# Swapping interface residues in a nanobody against a helix-turn-helix protein

The target was an HTH cro/C1-type domain-containing protein from Halodesulfovibrio, possibly a single domain of it: MATIAGRNRKPWAIREYLHGQGHTMASVAKEIGVSAVQVRKTIVGDDDSQRVLAALIELGCPRKVLSLPDSMKMKQAV

The starting binder was a nanobody (VHH): QVQLQESGGGLVQAGGSLRLSCAASGTDLRFDDMGWYRQAPGKERELVAGILSGGRAFYADSVKSRFTISRDNAKNTVYLQMNSLKPEDTAVYYCAAFYDEEGDETYWGQGTQVTVSS

In silico complex, binder last:
């Protein structure tokens, strides 16, 4: 159900952040061209959509509530 | 119309327990994410506990291990079991229902007072 990174995501903190910025899951979905279901699945930790997580980062959502997957944190090997 | 009604608040001694109920009408809680919030006088409203439609629960650090959120689909009701209550748990407790997928609406109950005496 929850992904490894997603089990540590904090959906209520993310909701509260979005509402404080004047956004909703639906408005984020419209902005980036995905379904509200995809946005919700990522926010609640059932998916790790990089497109959704990047949008939340762009909106200023604190990284500690997002719990990014390793694929978004890894540095390129030399 | 979605309506949420909290009950079960009251006065209790520190160390005691209370069970809050949130009965819903106009919606089927099996499909909603639900939350309990609280607000003490002069403080910001804060999340206490949340439960996803799929049943996974989340808790504020300050109440972890002491409070348990649950739902009863047959009664269309969400509960907050509060054990080992402390004076700092004194607040008005609000139930909220979230409709993230169709319109991002949040519905709030009117609140129930919980007062924990030392």
């Amino acid at each position: 159900m929850a992904t490894i990174a997603g089990r540590n995501r904090k959906p209520w903190a993310i909701r509260e952040y979005l509402h404080g910025q004047g956004h909703t899951m639906a408005s984020v979905a419209k902005e980036i061209g995905v379904s509200a279901v995809q946005v919700r699945k990522t926010i609640v930790g059932d998916d790790d959509s990089q497109r959704v997580l990047a949008a939340l980062i762009e909106l200023g959502c604190p990284r500690k509530v997002l719990s990014l997957p390793d694929s978004m944190k890894m540095k390129q090997a030399v | 119309q979605v309506q949420l009604q909290e009950s079960g608040g009251g006065l209790v001694q520190a160390g005691g327990s209370l069970r809050l109920s949130c009965a819903a009408s106009g919606t089927d809680l099996r499909f909603d994410d639900m939350g309990w919030y609280r607000q003490a006088p002069g403080k910001e409203r804060e999340l206490v506990a949340g439960i996803l439609s799929g049943g996974r629960a989340f808790y504020a650090d300050s109440v972890k291990s002491r409070f348990t959120i649950s739902r009863d689909n047959a009664k269309n009701t969400v509960y907050l079991q509060m054990n080992s209550l402390k004076p700092e748990d004194t607040a008005v407790y609000y139930c909220a229902a979230f409709y993230d997928e169709e319109g991002d609406e949040t519905y709030w109950g009117q609140g129930t007072q919980v007062t924990v005496s030392s």

The site combined a nonpolar patch (target Pro11, Trp12 and Val44) with charged residues, including Lys10, Arg15, Glu16 and Arg40. At the start, binder Leu47, Leu52, Phe58 and Phe98 surrounded target Trp12, while binder Asp33 and Asp100 formed salt bridges to the arginines. Residues are numbered sequentially along each chain, not by an antibody scheme.

All structures and binding outcomes here were computed, not measured. Each mutant was compared with the parent sequence, meaning the best design up to that point.

## The target's arginines and their neighbors

With Asp33→Gly in place, the binder was predicted to roughly match the parent sequence. This CDR1 aspartate had paired with target Arg15 and Arg40, whereas glycine only grazed target Trp12. Binder Ser53 also lost its hydrogen bond to Arg40, but framework Tyr37 gained contacts with target Trp12 and Glu16, which may have compensated. The swap was not kept.

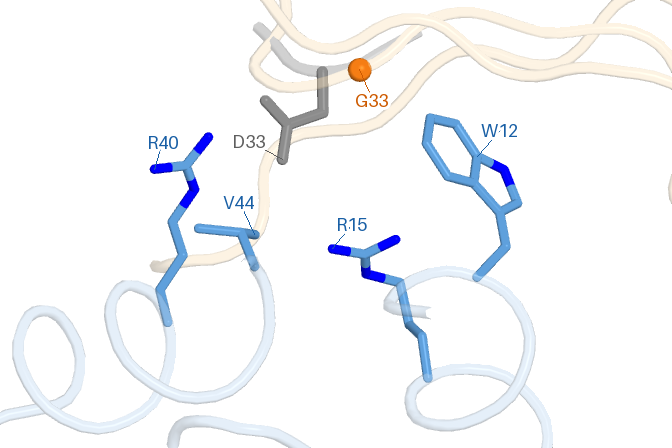
Asp33→Gly near target Trp12, Arg15 and Arg40, with the old side chain in gray, the new in orange and target residues in blue. Here and below, any dashes link polar atoms that lie close in one sampled model; the description keeps to bonds found in a majority of the models.

In this binder, Ser53→Glu in CDR2 did not appreciably alter predicted binding. Serine had hydrogen-bonded to target Arg40, and glutamate lay against it in a salt bridge. An exposed ion pair must compete with water, which may explain why it offered no advantage. The parent sequence stayed.

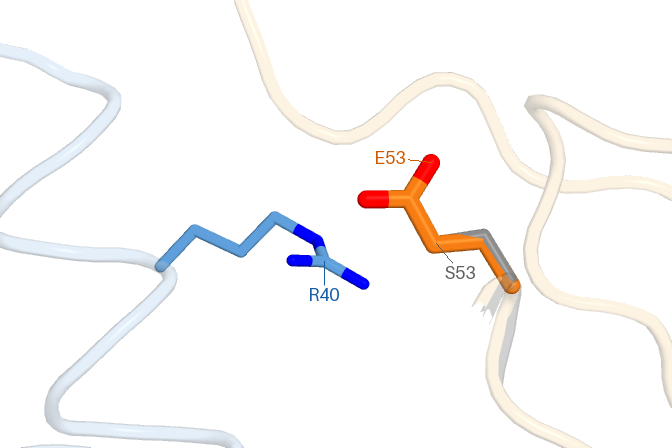
Ser53→Glu beside target Arg40.

Once Arg56→Gln + Phe98→His was introduced, the modelled binder held the target more loosely, and the pair was dropped. In CDR2, Arg56 had hydrogen-bonded to the backbone of target Val44 and paired with target Asp46. In CDR3, Phe98 had rested on target Trp12 and Arg15. The mutant had no reliable placement, and neither the lost charge nor the more polar ring could be singled out.

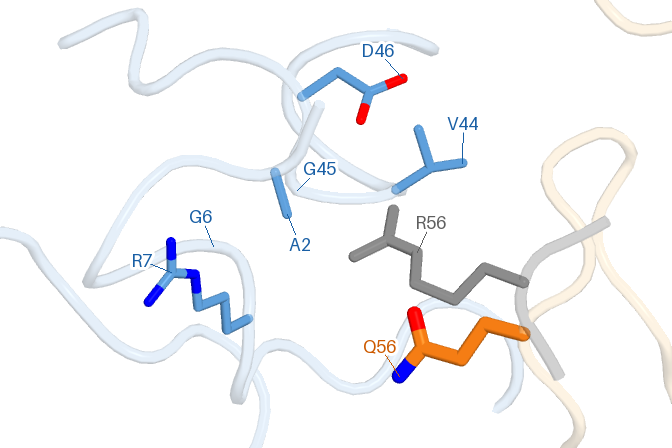
Arg56→Gln near target Val44, Gly45 and Asp46.

The Gly35→Trp + Phe58→Trp + Asp100→Trp mutant was expected to bind about as well as the parent sequence, and was not kept. Trp35 in CDR1 reached target Pro11 and Trp12, where glycine had made little contact, and Trp58 in CDR2 covered the same residues as phenylalanine. Trp100 in CDR3 gave up the salt bridge to target Arg15 but extended its packing to Arg40 and Ile43. Binder residues 104 to 106 gained hydrogen bonds to Arg15, while binder Asp33 lost its salt bridge there and Leu52 left Trp12. Gains and losses apparently balanced.

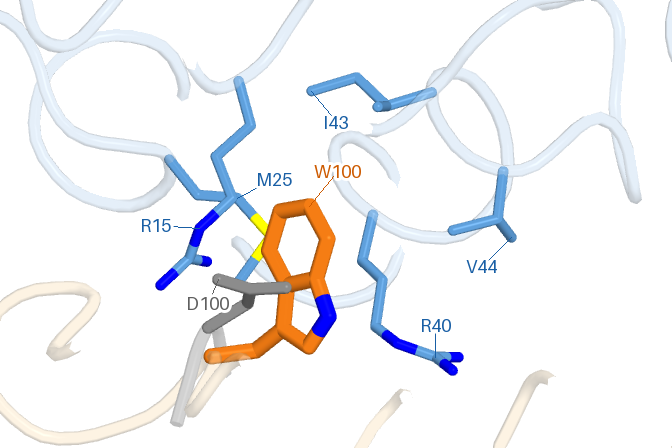
Asp100→Trp among target Arg15, Met25, Arg40 and Ile43.

## CDR3 and the approach to target Trp12

With Phe98→Thr in place, the binder was predicted to outbind the parent sequence. Threonine gave up the ring's packing against target Trp12 and only brushed Arg15, while binder Asp100 gained a salt bridge to target Arg40. The smaller side chain may have let CDR3 settle more favorably. This mutant became the parent sequence.

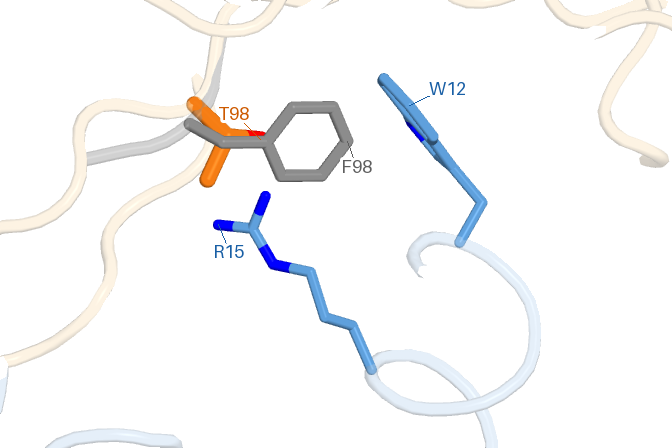
Phe98→Thr beside target Trp12 and Arg15.

In this binder, Phe58→Glu + Glu105→Ser + Thr106→Leu boosted predicted binding, and all three swaps were carried forward. Glu58 preserved the packing on target Pro11 and Trp12, reached Lys10, and hydrogen-bonded to the backbone of Trp12 and Ala13. A carboxylate suits exposed backbone NH groups, which phenylalanine cannot satisfy in this way. In CDR3, Leu106 met Trp12 where threonine had made no lasting contact, and position 105 stayed clear of the target.

Binder Tyr37 also engaged target Trp12 and Glu16. Against these gains, binder Leu52 left Trp12, Ser53 lost target Arg40, and Arg56 lost its salt bridge to target Asp46. The credit belonged to the set as a whole.

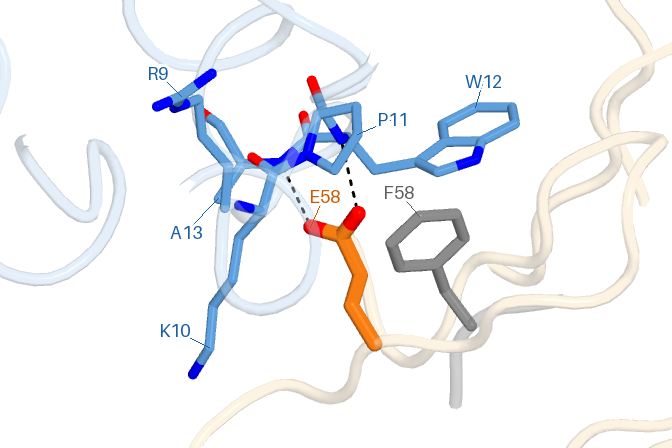
Phe58→Glu beside target Lys10, Pro11, Trp12 and Ala13.

Once Gly103→Asp was introduced into CDR3, the binder was predicted to hold the target more loosely. The glycine backbone had hydrogen-bonded to target Arg15, but aspartate found no stable partner. Binder Glu101 also left target Val37, and Asp104 lost its bond to the backbone of target Ala26. In this sequence the swap seemed to unsettle the loop, and it was set aside.

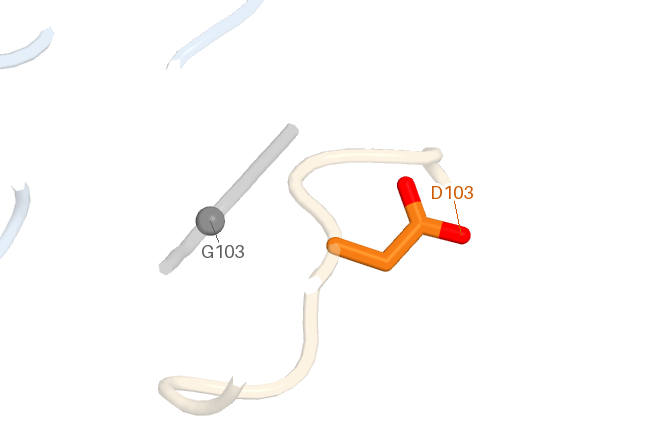
Gly103→Asp, with the old binder laid onto the new pose and no target residue close enough to be drawn.

The Leu29→Ser + Glu101→Tyr mutant was expected to be better able to bind the target, and became the parent sequence. Position 29 in CDR1 made no persistent contact before or after, and Tyr101 in CDR3 gave up the glutamate's contact with target Val37. The backbone of binder Met34 gained a hydrogen bond to target Trp12. Any benefit was probably indirect, since the swapped residues' own contacts did not explain it.

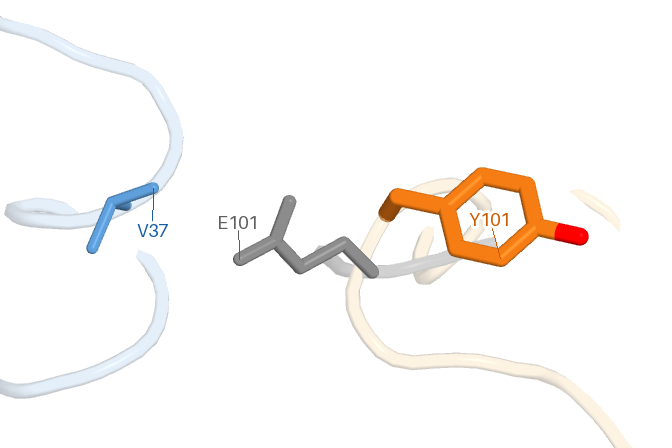
Glu101→Tyr near target Val37.

## The binder surface facing target Trp12

With Met34→Leu + Leu106→Gln in place, the binder was predicted to fall far short of the parent sequence, and both swaps were discarded. Position 34 in CDR1 lost its backbone hydrogen bond to target Trp12, and polar Gln106 only skimmed Trp12 and His19 where leucine had packed against the indole. Binder Glu58 left target Pro11, while Gly103 and Asp104 lost hydrogen bonds to target Arg15 and Ala26. Loosening the hold on Trp12 may have disturbed the wider interface.

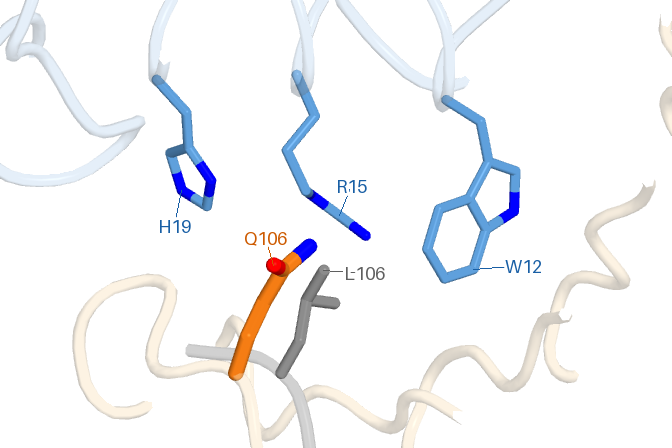
Leu106→Gln near target Trp12, Arg15 and His19.

In this binder, Gly50→Leu sharply reduced predicted binding and was rejected. This CDR2 glycine had sat at the edge of contact with target Trp12, and the mutant could not be positioned with confidence. Glycine probably left room for the indole that a side chain would take away.

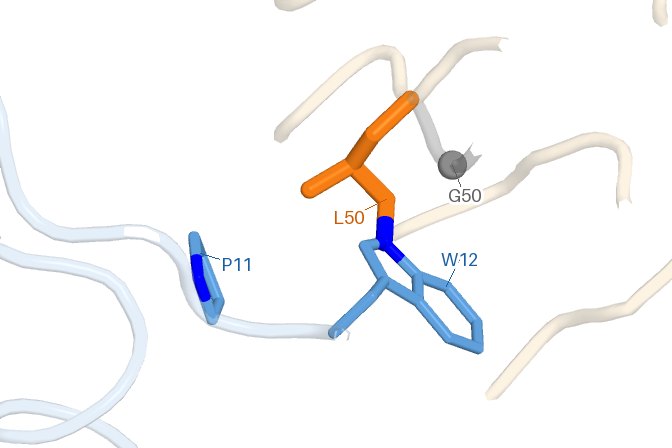
Gly50→Leu beside target Pro11 and Trp12.

Once Asp33→Tyr + Gly35→Leu + Gly103→Arg was introduced, the modelled binder shifted its pose and held the target more loosely. Tyr33 met target Pro11 and Trp12 and bonded to the Trp12 backbone, but forfeited the salt bridges to Arg15 and Arg40. Leu35 leaned on Trp12, and Arg103 kept the backbone bond to Arg15, although it brought positive charge toward a basic surface.

Binder Tyr37 traded its packing for a hydrogen bond to Trp12, and Met34 lost its bond there. Binder Arg56 regained target Asp46, and Tyr59 bonded to target Lys10. The new contacts apparently did not repay the rearrangement, and the parent sequence stayed.

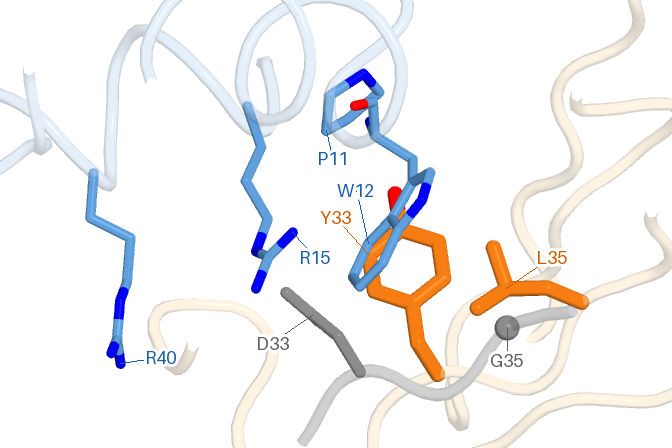
Asp33→Tyr + Gly35→Leu near target Pro11, Trp12, Arg15 and Arg40.

The Gly35→Asp + Ala96→Met mutant was expected to be much less able to bind, and was discarded without yielding a dependable pose. Both original residues, in CDR1 and CDR3 respectively, had lightly touched target Trp12. Buried charge at 35 or crowding at 96 could have been responsible. Size alone at 35 was a less likely cause, since tryptophan had been tolerated there in an earlier combination.

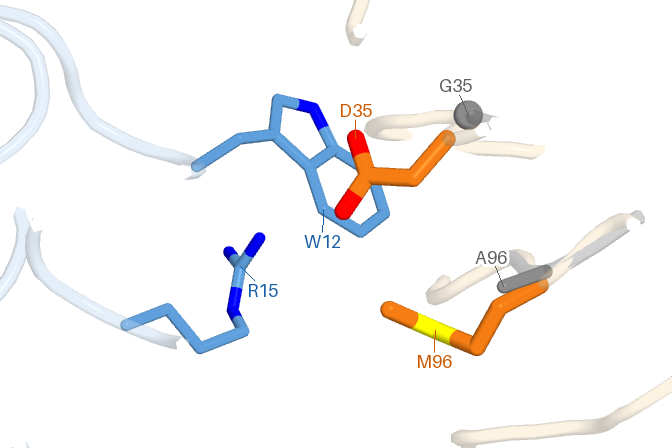
Gly35→Asp + Ala96→Met near target Trp12 and Arg15, with the mutant laid onto the earlier design's pose.

## CDR2 and the acidic residues of CDR1 and CDR3

With Glu58→Trp + Asp100→Glu in place, the binder was predicted to underperform the parent sequence badly, and its placement was uncertain. Asp100 by now had no steady target contact, whereas Glu58 bonded to the backbone of target Trp12 and Ala13. Tryptophan could not accept those hydrogen bonds. It had been tolerated when replacing phenylalanine, so the interface may since have come to depend on the carboxylate, though Glu100 could also have contributed. Neither swap was kept.

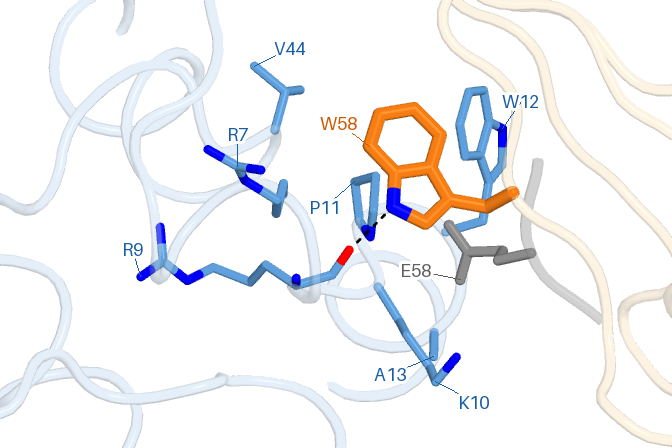
Glu58→Trp near target Lys10, Pro11, Trp12 and Ala13.

In this binder, Asp32→Glu + Gly50→Asp greatly reduced predicted binding, left no trustworthy pose and was rejected. Asp32 in CDR1 had only grazed target Arg40, and glutamate conserved its charge. Asp50 added both bulk and charge beside target Trp12, making it the likelier cause given the result with leucine.

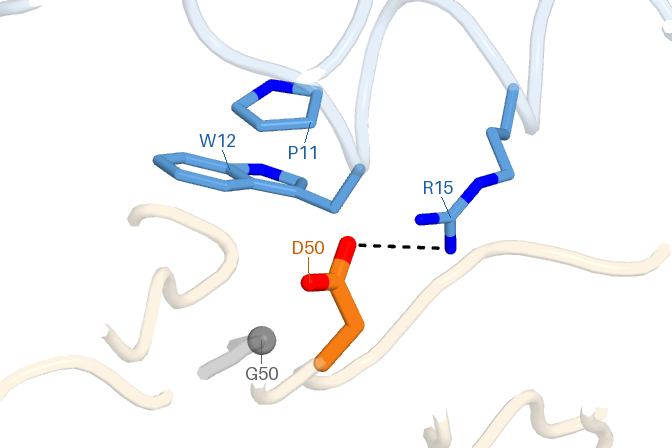
Gly50→Asp near target Pro11, Trp12 and Arg15.

Once Glu58→Leu + Asp100→Leu + Asp104→Ser was introduced, the binder was predicted to hold the target far more loosely, with no well-defined arrangement. Leu58 could not reproduce the glutamate's hydrogen bonds. Asp104 in CDR3 had lain against target Thr24 and Met25 and bonded to the backbone of Met25 and Ala26, which the shorter serine might not reach. With noncontacting Asp100 also replaced, the loss could not be apportioned. The set was dropped.

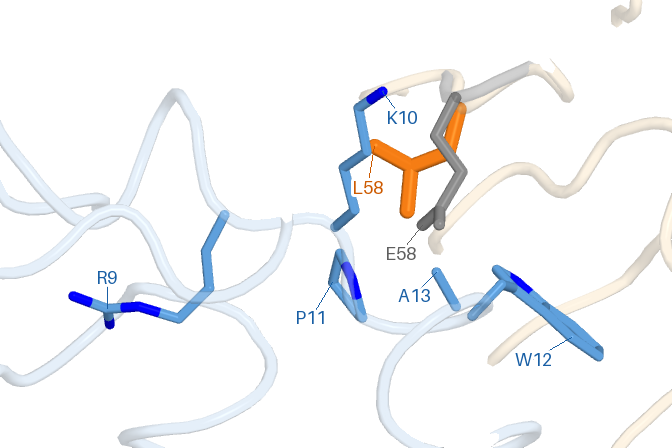
Glu58→Leu near target Lys10, Pro11, Trp12 and Ala13, with the mutant laid onto the earlier design's pose.

The Leu52→Gly + Asp100→Glu mutant was expected to be far less able to bind, and was also discarded. Leu52 in CDR2 had covered target Pro11 and Val44, which glycine no longer reached, and position 100 remained out of contact. Binder Asp32 took over the Arg40 salt bridge from Asp33, while Met34 and Arg56 lost hydrogen bonds to target Trp12 and Arg9. Lost nonpolar packing was a plausible cause, but Glu100 was never tested alone.

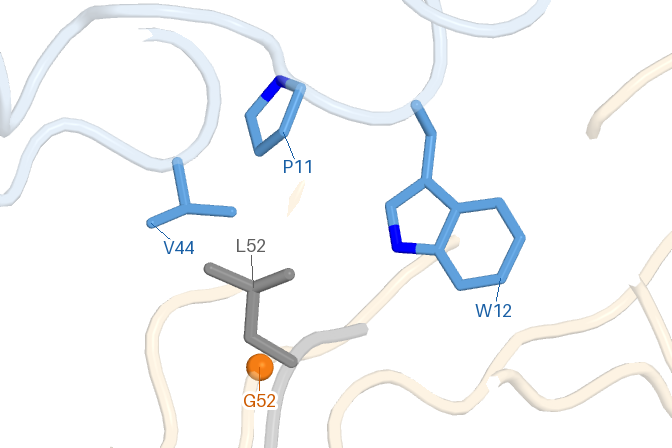
Leu52→Gly near target Pro11, Trp12 and Val44.

With Glu102→Asp + Gly103→Asp in place, the binder was predicted to outbind the parent sequence, and both CDR3 swaps were kept. Position 102 stayed off the target. Asp103 retained the backbone bond to target Arg15, nestled against Met25 and Arg40, and formed a salt bridge with Arg40. Binder Asp104 added a hydrogen bond to target His19. Gly103→Asp alone had lowered predicted binding earlier, so its value seemed to depend on context, whether Asp102 or the intervening Ser29 and Tyr101.

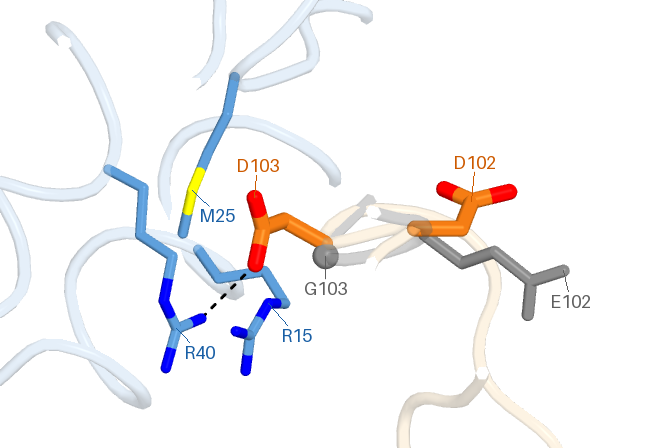
Glu102→Asp + Gly103→Asp near target Arg15, Met25 and Arg40.

## The resulting interface

That mutant was the best design overall, with a confidently modelled interface and far better predicted binding than the start. It carried Leu29→Ser + Phe58→Glu + Phe98→Thr + Glu101→Tyr + Glu102→Asp + Gly103→Asp + Glu105→Ser + Thr106→Leu.

Its sequence was: QVQLQESGGGLVQAGGSLRLSCAASGTDSRFDDMGWYRQAPGKERELVAGILSGGRAEYADSVKSRFTISRDNAKNTVYLQMNSLKPEDTAVYYCAATYDYDDDSLYWGQGTQVTVSS

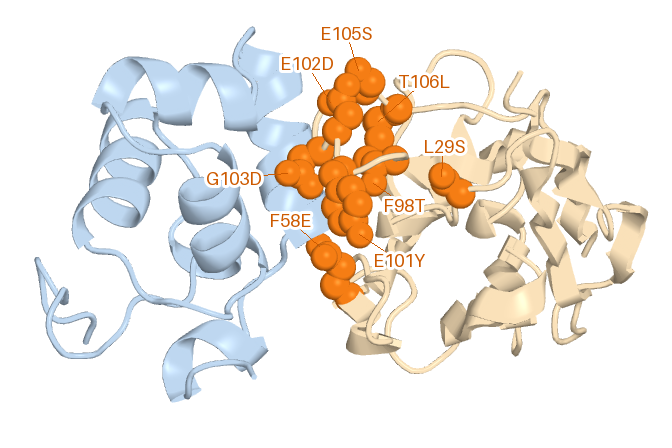
The final complex, with the target in pale blue, the binder in pale orange and side chains that differ from the start as orange spheres.

The predictions favored a binder that enclosed target Trp12 without crowding it. Binder Tyr37, Leu47, Ala96 and Leu106 supplied the packing, the backbones of Met34 and Ile51 supplied hydrogen bonds, and Leu52 covered neighboring target Pro11 and Val44. Glycine was preferred at binder position 50, and threonine over phenylalanine at 98.

Around that core, the predictions favored well-placed carboxylates. Binder Glu58 and Asp104 met the target backbone at Trp12 and Ala13 and at Met25 and Ala26, respectively. Binder Asp33 and Asp103 paired with the arginines, and framework Asp61 with target Lys10 and Lys64, although extra salt bridges did not always help.

The clearest thing to avoid was a leucine or aspartate side chain at binder position 50. On the weaker evidence of combined swaps, the predictions also disfavored losing the acids at 58 and 104, replacing the leucines at 52 and 106, and placing charge at 35 together with bulk at 96.